Tuning a minibinder against a DUF7226 domain-containing protein

The target is a DUF7226 domain-containing protein from a Myxococcales bacterium.

Target sequence: MQTLDVPQANDLDTVRAVVHAAWRGAGNLDAIADFTGFSRRHTHYRAHAARILGLLRVEEDEVFLTPLGERLVGTDPHTDKERMVLGQAVEQSPVMQVLAPDLLGREPPSIDDLAERLFQECKLSTTTARRRANGLLAWRRRVLGHALKGWPEPAPAEPAKPKTKGEQLSLF

Starting binder sequence: VEREIRRTRRHLERGERATKKAVEEFFEALQSLGDKELARELGFQFRVGAEDVLMDIDDKLNLVDELEEALAQ

In silico complex, binder last:
């Protein structure tokens, strides 16, 4: 593997927001940052995760929505249909097949085994590898529909026109 | 110098844990809010902000690792 980019964006809702911005016509990272209200640095991390998942194609600073990314934003957030697309994105990702082919299995990979794999594959420090492993386990929880403690469940929503700065939150 | 590195890492890791704990506490407080649409909006904004903090802490922890590696040579 010539370059293995480890995802650094643990919250797939923010990754979806970046994909949504591209669907709305943002064609580069600066336009995505303007649309979402994310900083340029955080936009880069989130777009990188979207690229790993095959939801965006990123060429230098230019951003292109993929067919899989279009399918994702065509779903309602936090529904079985969204989770199915996210699951497909994880399973088809060549990077994810190297780092965590068992991520979405019946049992979660142990954090120790996952961190060891990241340590060996990516030449990360042991503490960084553990942080990345925790991020991948957060992806698993989101894809399998495991609610965050205390997180209000989003209502099944019909799309509405944006009324807030940057975007409409109900589309996350 | 090893002590300073260890203390810097410890402080950053405490900040990471505190941020995650703040998210948990904030989400529990949101349970008391009757306006569920507002609760979702506040919850999402708070979670995004917390993720931003964690990304920045992660960057600093990577710098600490780089310094430690450089000093070991």
């Amino acid at each position: 593997m010539q370059t293995l980019d480890v995802p650094q964006a643990n919250d797939l809702d923010t990754v979806r927001a970046v994909v949504h911005a591209a669907w709305r016509g943002a064609g580069n990272l600066d336009a995505i940052a303007d649309f979402t209200g994310f900083s340029r640095r955080h936009t880069h991390y989130r777009a990188h995760a979207a690229r790993i998942l095959g939801l965006l194609r990123v060429e230098e600073d230019e951003v292109f929505l993929t067919p899989l990314g279009e399918r994702l934003v065509g779903t309602d957030p936090h529904t079985d249909k969204e989770r199915m697309v996210l699951g497909q994105a994880v399973e088809q990702s060549p990077v994810m097949q190297v780092l965590a082919p068992d991520l979405l299995g019946r049992e979660p990979p142990s954090i120790d085994d996952l961190a060891e794999r990241l340590f060996q594959e990516c030449k990360l420090s042991t503490t960084t590898a553990r942080r990345r492993a925790n991020g991948l386990l957060a992806w698993r929880r989101r894809v399998l529909g495991h609610a965050l403690k205390g997180w209000p469940e989003p209502a099944p929503a019909e799309p509405a026109k944006p009324k807030t700065k940057g975007e409409q939150l109900s589309l996350f | 110098v090893e002590r300073e590195i260890r203390r810097t890492r410890r402080h950053l890791e405490r900040g990471e844990r505190a941020t995650k704990k703040a998210v948990e506490e904030f989400f529990e407080a949101l349970q008391s809010l009757g306006d569920k649409e507002l609760a979702r909006e506040l919850g999402f904004q708070f979670r995004v902000g917390a993720e931003d903090v964690l990304m920045d802490i992660d960057d600093k922890l990577n710098l600490v690792d780089e310094l430690e590696e450089a000093l070991a040579q």

All structures and outcomes here come from computation, and none has been measured in the lab.

Problem: What do F44->S/D52->Y do to the starting binder?

Solution: Predicted binding is greatly reduced, and the candidate has no reliable placement on the target. In the parent sequence, F44 rests against target L169 and F172, while D52 hydrogen bonds to target H42 and forms a salt bridge with target R46. Serine gives up the aromatic surface and tyrosine the charge, so either could be responsible.

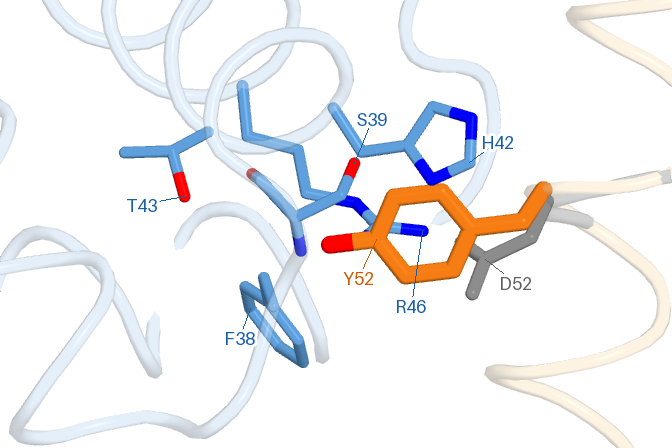
D52->Y laid onto the earlier pose near target H42 and R46, with the old side chain gray, the new one orange and target residues blue. The close-ups each come from a single predicted structure, whose polar contacts are dashed; the text counts only contacts that most of the models share.

Problem: How does the binder fare with R40->H/G43->W?

Solution: It outperforms in silico and becomes the parent sequence. H40 keeps the contact with target P154 but loses target A155. Where glycine only grazed target W151, tryptophan lies against it, plausibly burying more nonpolar surface. Binder E51 also gains hydrogen bonds to target D11 and T14 and a salt bridge to target R46. Neither substitution can be credited alone.

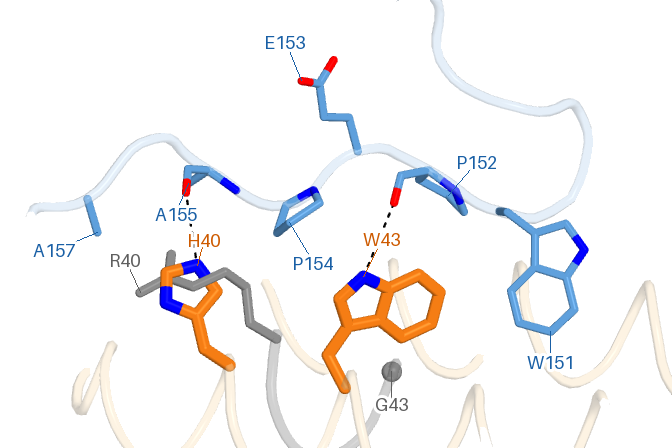
R40->H/G43->W beside target W151, P152 and P154.

Problem: What follows from H40->R/V64->I?

Solution: Predicted binding is improved, and both substitutions carry forward. The restored arginine only brushes target A155, P156 and E158, and position 64 makes no lasting target contact with either side chain. The contacts do not explain the gain.

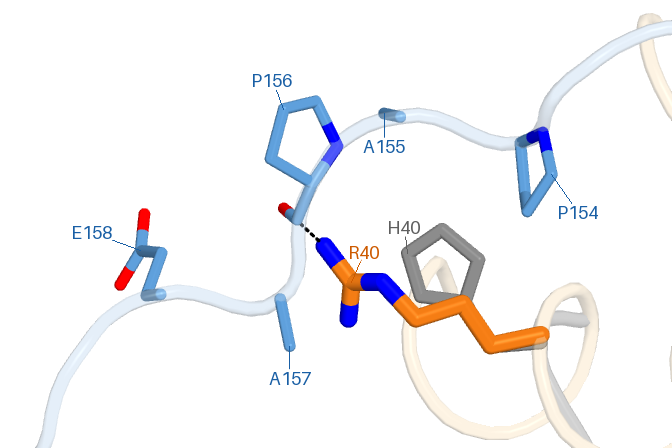
H40->R near target P154, A155, P156 and E158.

Problem: What is the effect of G49->A/D65->W?

Solution: This candidate is a better predicted binder and takes over as the parent sequence. W65 keeps contact with target S125, though it loses aspartate's hydrogen bonds to target S125 and T128. Position 49 stays clear of the target, but alanine suits a helix better than glycine. A steadier helix or tryptophan's broad surface could account for the gain.

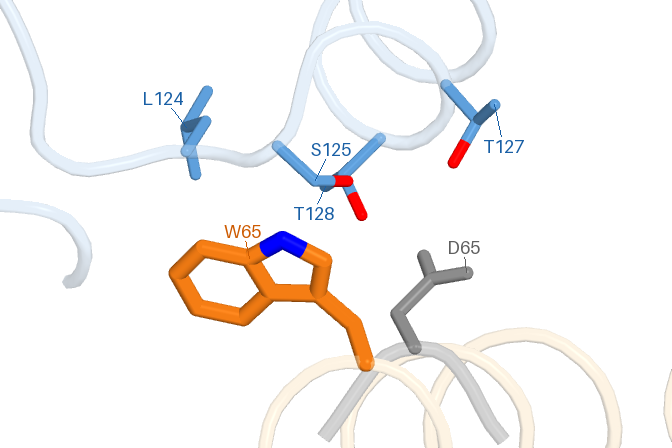
D65->W near target S125 and T128.

Problem: How does the calculation treat L54->D/I57->E?

Solution: The pair is strongly disfavored, with no dependable binding mode. Neither L54 nor I57 holds a target contact in the parent sequence, which stays in place. These hydrophobic residues may support the binder's own fold, which charged replacements would disturb.

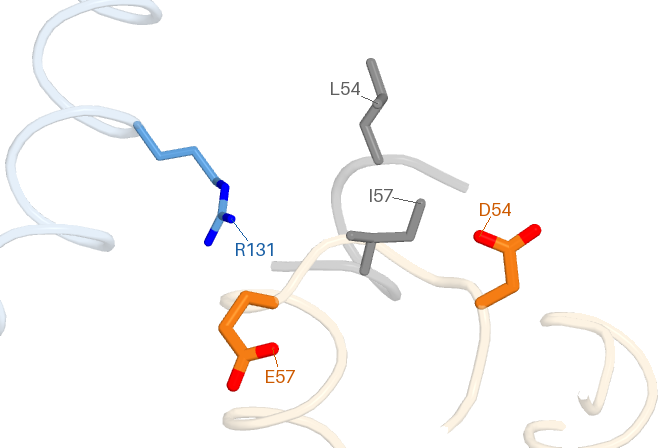
L54->D/I57->E with target R131.

Problem: What about E41->K/L54->D?

Solution: Predicted binding is much weaker, and the binder docks differently. Neither position engages the target consistently before or after. L54->D appears again, which fits a structural role for the leucine, although the charge reversal at binder position 41 may contribute.

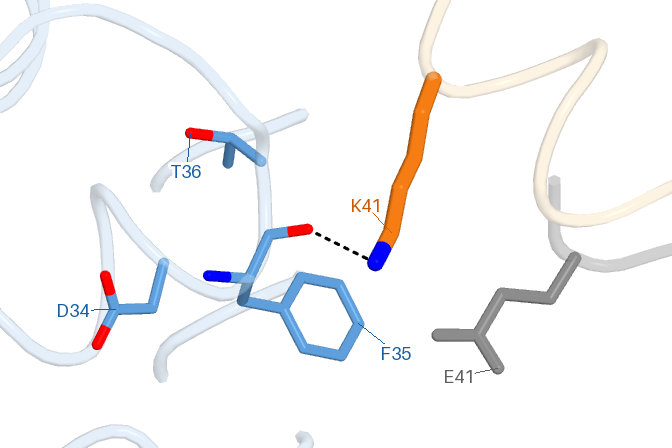
E41->K near target D34, F35 and T36, with the old binder laid onto the new pose.

Problem: Where do I57->E/W65->E lead?

Solution: The candidate underperforms badly in silico and cannot be placed with confidence. It removes the tryptophan resting on target S125. However, an acidic residue at binder position 65 was compatible with docking earlier, so suspicion falls more on I57->E.

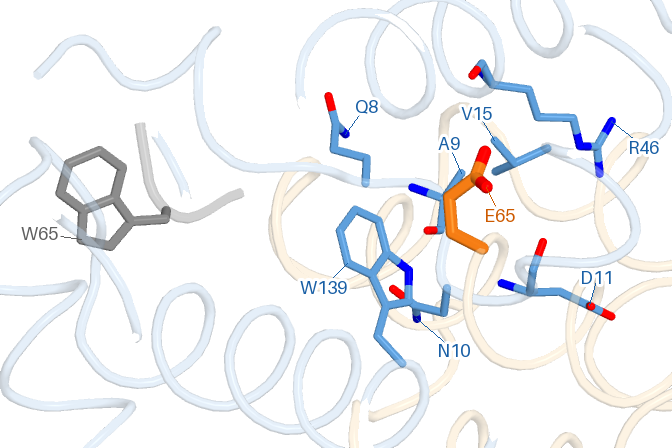
W65->E laid onto the earlier pose, with target Q8, N10, D11 and R46.

Problem: And if the pair is E41->K/I57->E?

Solution: This is a far poorer predicted binder, with an unresolved position on the target. No lasting contact is directly removed. Every candidate with I57->E has lost a reliable placement, suggesting that the binder needs a hydrophobic residue there.

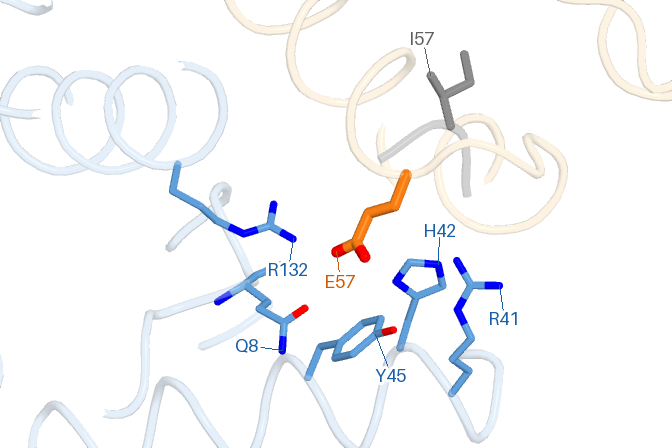
I57->E with target R41, H42, Y45 and R132.

Problem: What happens with F27->H/F44->L?

Solution: Predicted binding drops sharply. In the current parent sequence, F27 lies against target K149 and W151, and F44 nestles among target D13, T14, L171 and F172. H27 merely skims target P152 and E153, and L44 holds no contact. Being hydrophobic may not be enough at position 44.

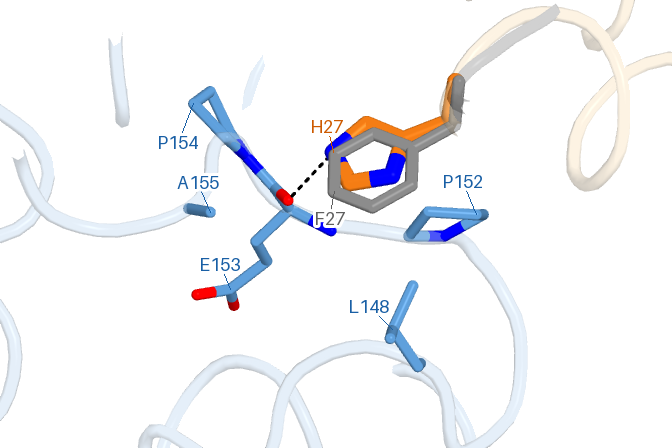
F27->H near target P152 and E153, with the old binder laid onto the new pose.

Problem: How do L30->I/D58->K compare with the parent sequence?

Solution: They are heavily disfavored by the calculation, which finds no trustworthy arrangement. L30 has only a glancing contact with target W151, whereas D58 hydrogen bonds to target Q8 and pairs with target R131 and R132. Lysine would face those arginines with a like charge, making repulsion a likely explanation.

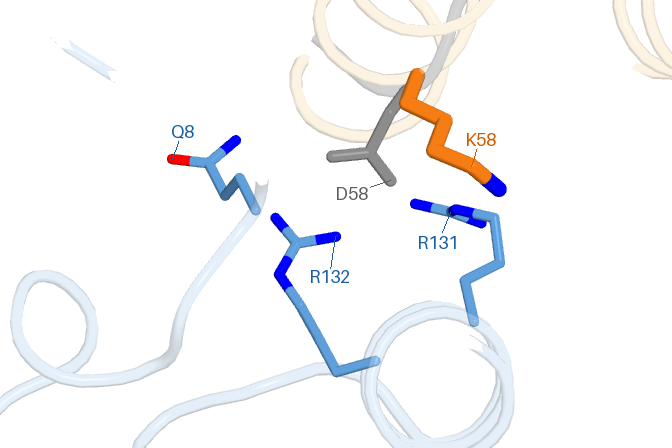
D58->K laid onto the earlier pose beside target Q8, R131 and R132.

Problem: What comes of L30->F/F44->A?

Solution: Predicted binding is much reduced. F30 only grazes target W151, as leucine did, while A44 loses the phenylalanine's contacts, probably because it is too short. Binder M55 also leaves target R46, and binder D58 loses its hydrogen bond to target Q8.

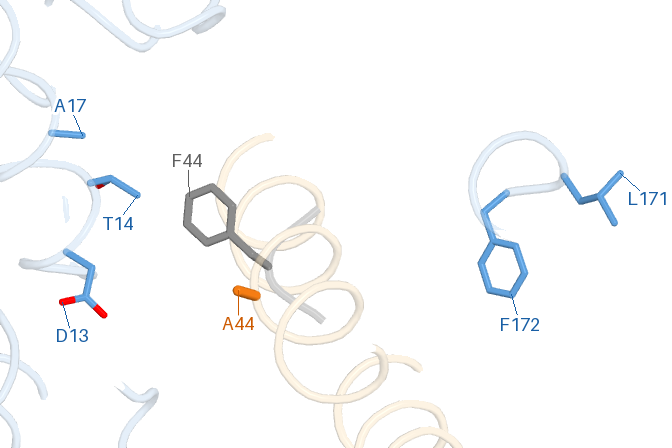
F44->A near target D13, T14, L171 and F172.

Problem: How does W43->K/F44->K perform?

Solution: It underperforms by a wide margin in silico. The binder shifts, and K44 keeps none of the F44 contacts. W43 only lightly touches target W151 and P152 in this parent sequence, and K43 brushes just the proline. Binder E51 loses its hydrogen bonds to target D11 and T14 and its salt bridge to target R46, so the disruption spreads along the helix.

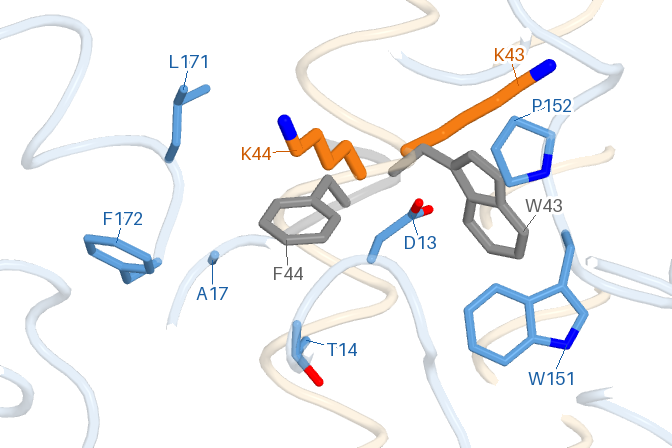
W43->K/F44->K with target T14, W151, P152 and F172.

Problem: What does the model make of F44->W/E51->P?

Solution: The candidate is a much poorer predicted binder, with no credible docking. E51 normally hydrogen bonds to target T14 and the backbone of target N10 and D11, and pairs with target R46. Proline cannot do this and tends to break helices, so the result says little about tryptophan at position 44.

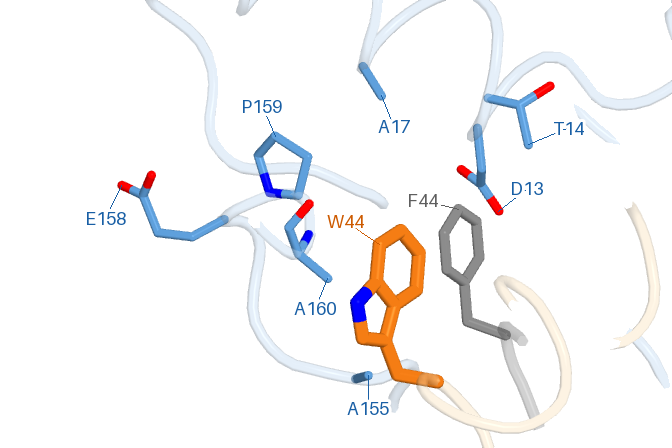
F44->W with target D13, T14 and A17.

Problem: What is the result of E16->R/F44->R?

Solution: Predicted binding is far weaker, and the binder moves. R44 loses the phenylalanine's contacts, while R16 presses a positive charge against target R131, which glutamate only brushed. Binder R47 also loses its salt bridge to target D13. Some new contacts appear, including binder V48 with target T14, but apparently do not compensate.

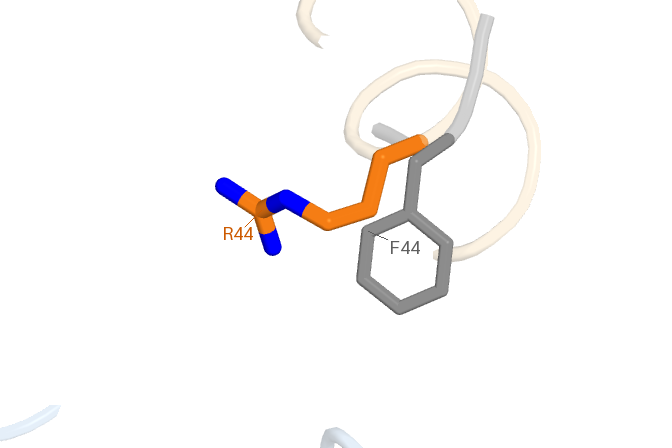
F44->R with the old binder laid onto the new pose and no target residue close enough to draw.

Problem: How do F27->Y/E51->K affect the design?

Solution: The calculation strongly disfavors them and leaves the binder's placement uncertain. Tyrosine keeps the ring that lies against target K149 and W151, adding only a hydroxyl. The likelier cause is lysine, which cannot accept glutamate's hydrogen bonds and would repel target R46.

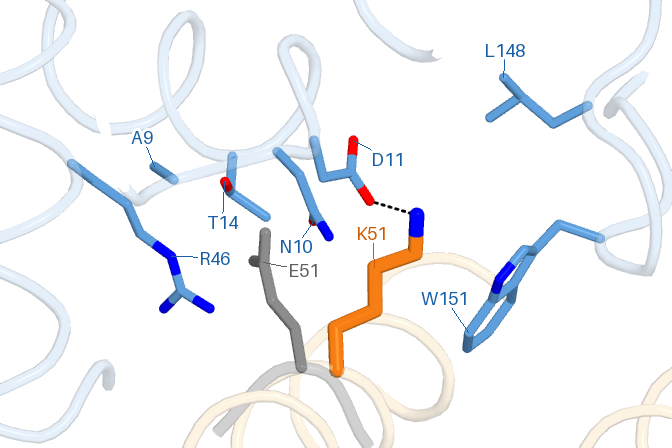
E51->K near target N10, D11, T14 and R46.

Problem: What changes with E51->N/L61->E?

Solution: Predicted binding is substantially reduced. N51 hydrogen bonds to target N10 and R46, but lacks the salt bridge and the links to target D11 and T14. E61 only skims target R131, where leucine sat snugly. Binder E16 gains a salt bridge to that arginine, while binder N62 loses its hydrogen bond to it. Both substitutions may contribute.

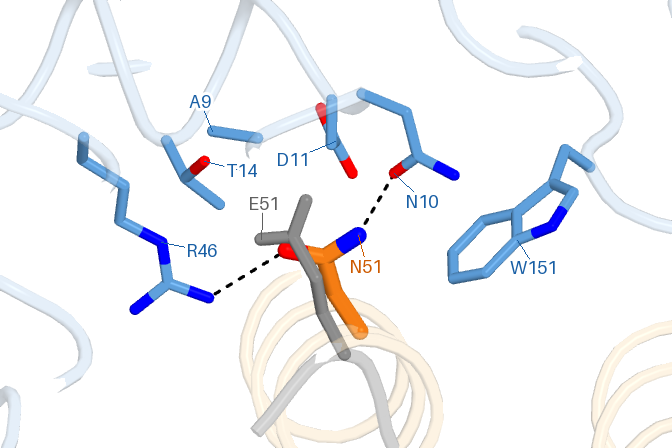
E51->N near target N10, D11, T14 and R46.

Problem: How does F27->L/D58->N turn out?

Solution: Predicted binding is essentially unchanged, and the parent sequence is kept. L27 retains target W151 but not K149. N58 gives up the salt bridges to target R131 and R132, and binder L61 and N62 lose hold of R131. Binder E16 now pairs with that arginine, perhaps offsetting the losses. A neutral residue at position 58 seems easier to accommodate than a positive one.

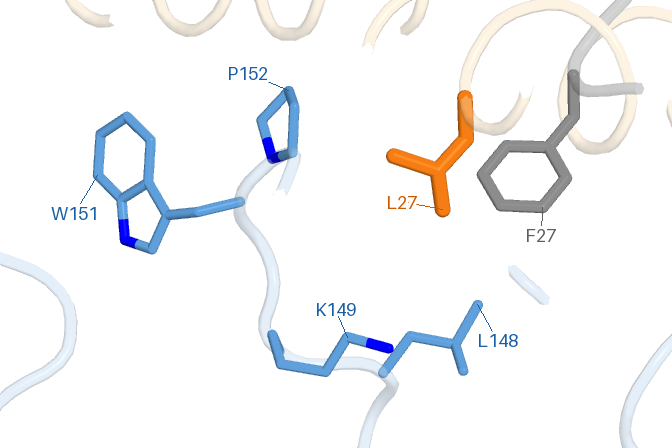
F27->L beside target K149 and W151.

Problem: What do F27->M/Q45->F bring?

Solution: The candidate underperforms in silico. M27 keeps target W151 and trades target K149 for L148. F45 settles against target L169, whereas glutamine only grazed target F172. Binder M55 loses contact with target R46, but with contacts gained as well as lost, the cause is unclear.

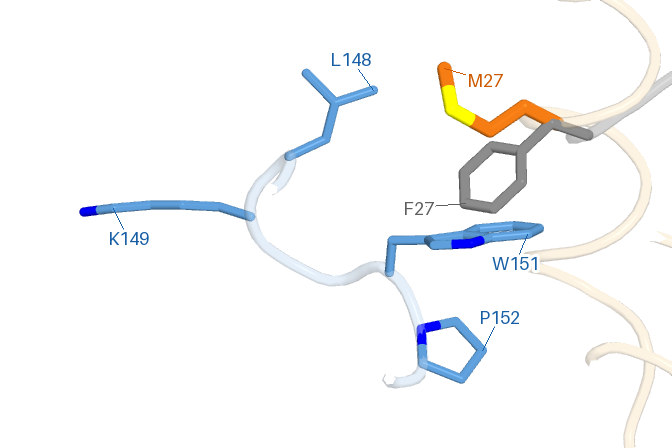
F27->M beside target L148, K149 and W151.

The best design overall carries G43->W/G49->A/V64->I/D65->W, with R40 restored. Its predicted binding is far stronger than that of the starting binder, and its interface is modelled with confidence.

Final binder sequence: VEREIRRTRRHLERGERATKKAVEEFFEALQSLGDKELARELWFQFRVAAEDVLMDIDDKLNLIWELEEALAQ

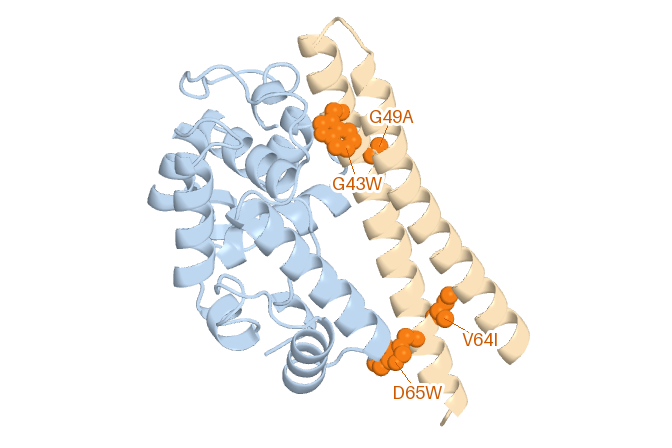
The final complex, with the target pale blue, the binder pale orange and side chains that differ from the start as orange spheres.

The predictions favor a binder whose second helix combines an aromatic anchor with a run of acidic residues. Binder F44 sits against target D13, T14, L171 and F172, and every candidate replacing it fares much worse, though always alongside another substitution. Binder E51 and D52 meet target R46, D59 meets target R41, and D58 meets target R131 and R132. Of these, E51 has the strongest evidence for keeping its charge, while D58 may tolerate asparagine.

Around them, binder R47 pairs with target D11 and D13, D56 hydrogen bonds to target H42, and N62 to target T128 and R131. Nonpolar contact comes from binder V48 at target F38, M55 at target H42 and Y45, L61 at target R131, and phenylalanine or possibly leucine at position 27 beside target W151. The gains come in pairs that include tryptophan at binder positions 43 and 65, alanine at 49 and isoleucine at 64.

The calculation disfavors candidates that place positive charge near the target's arginines, put proline in the binding helix, or make binder L54 or I57 acidic, even though those last two hold no target contact.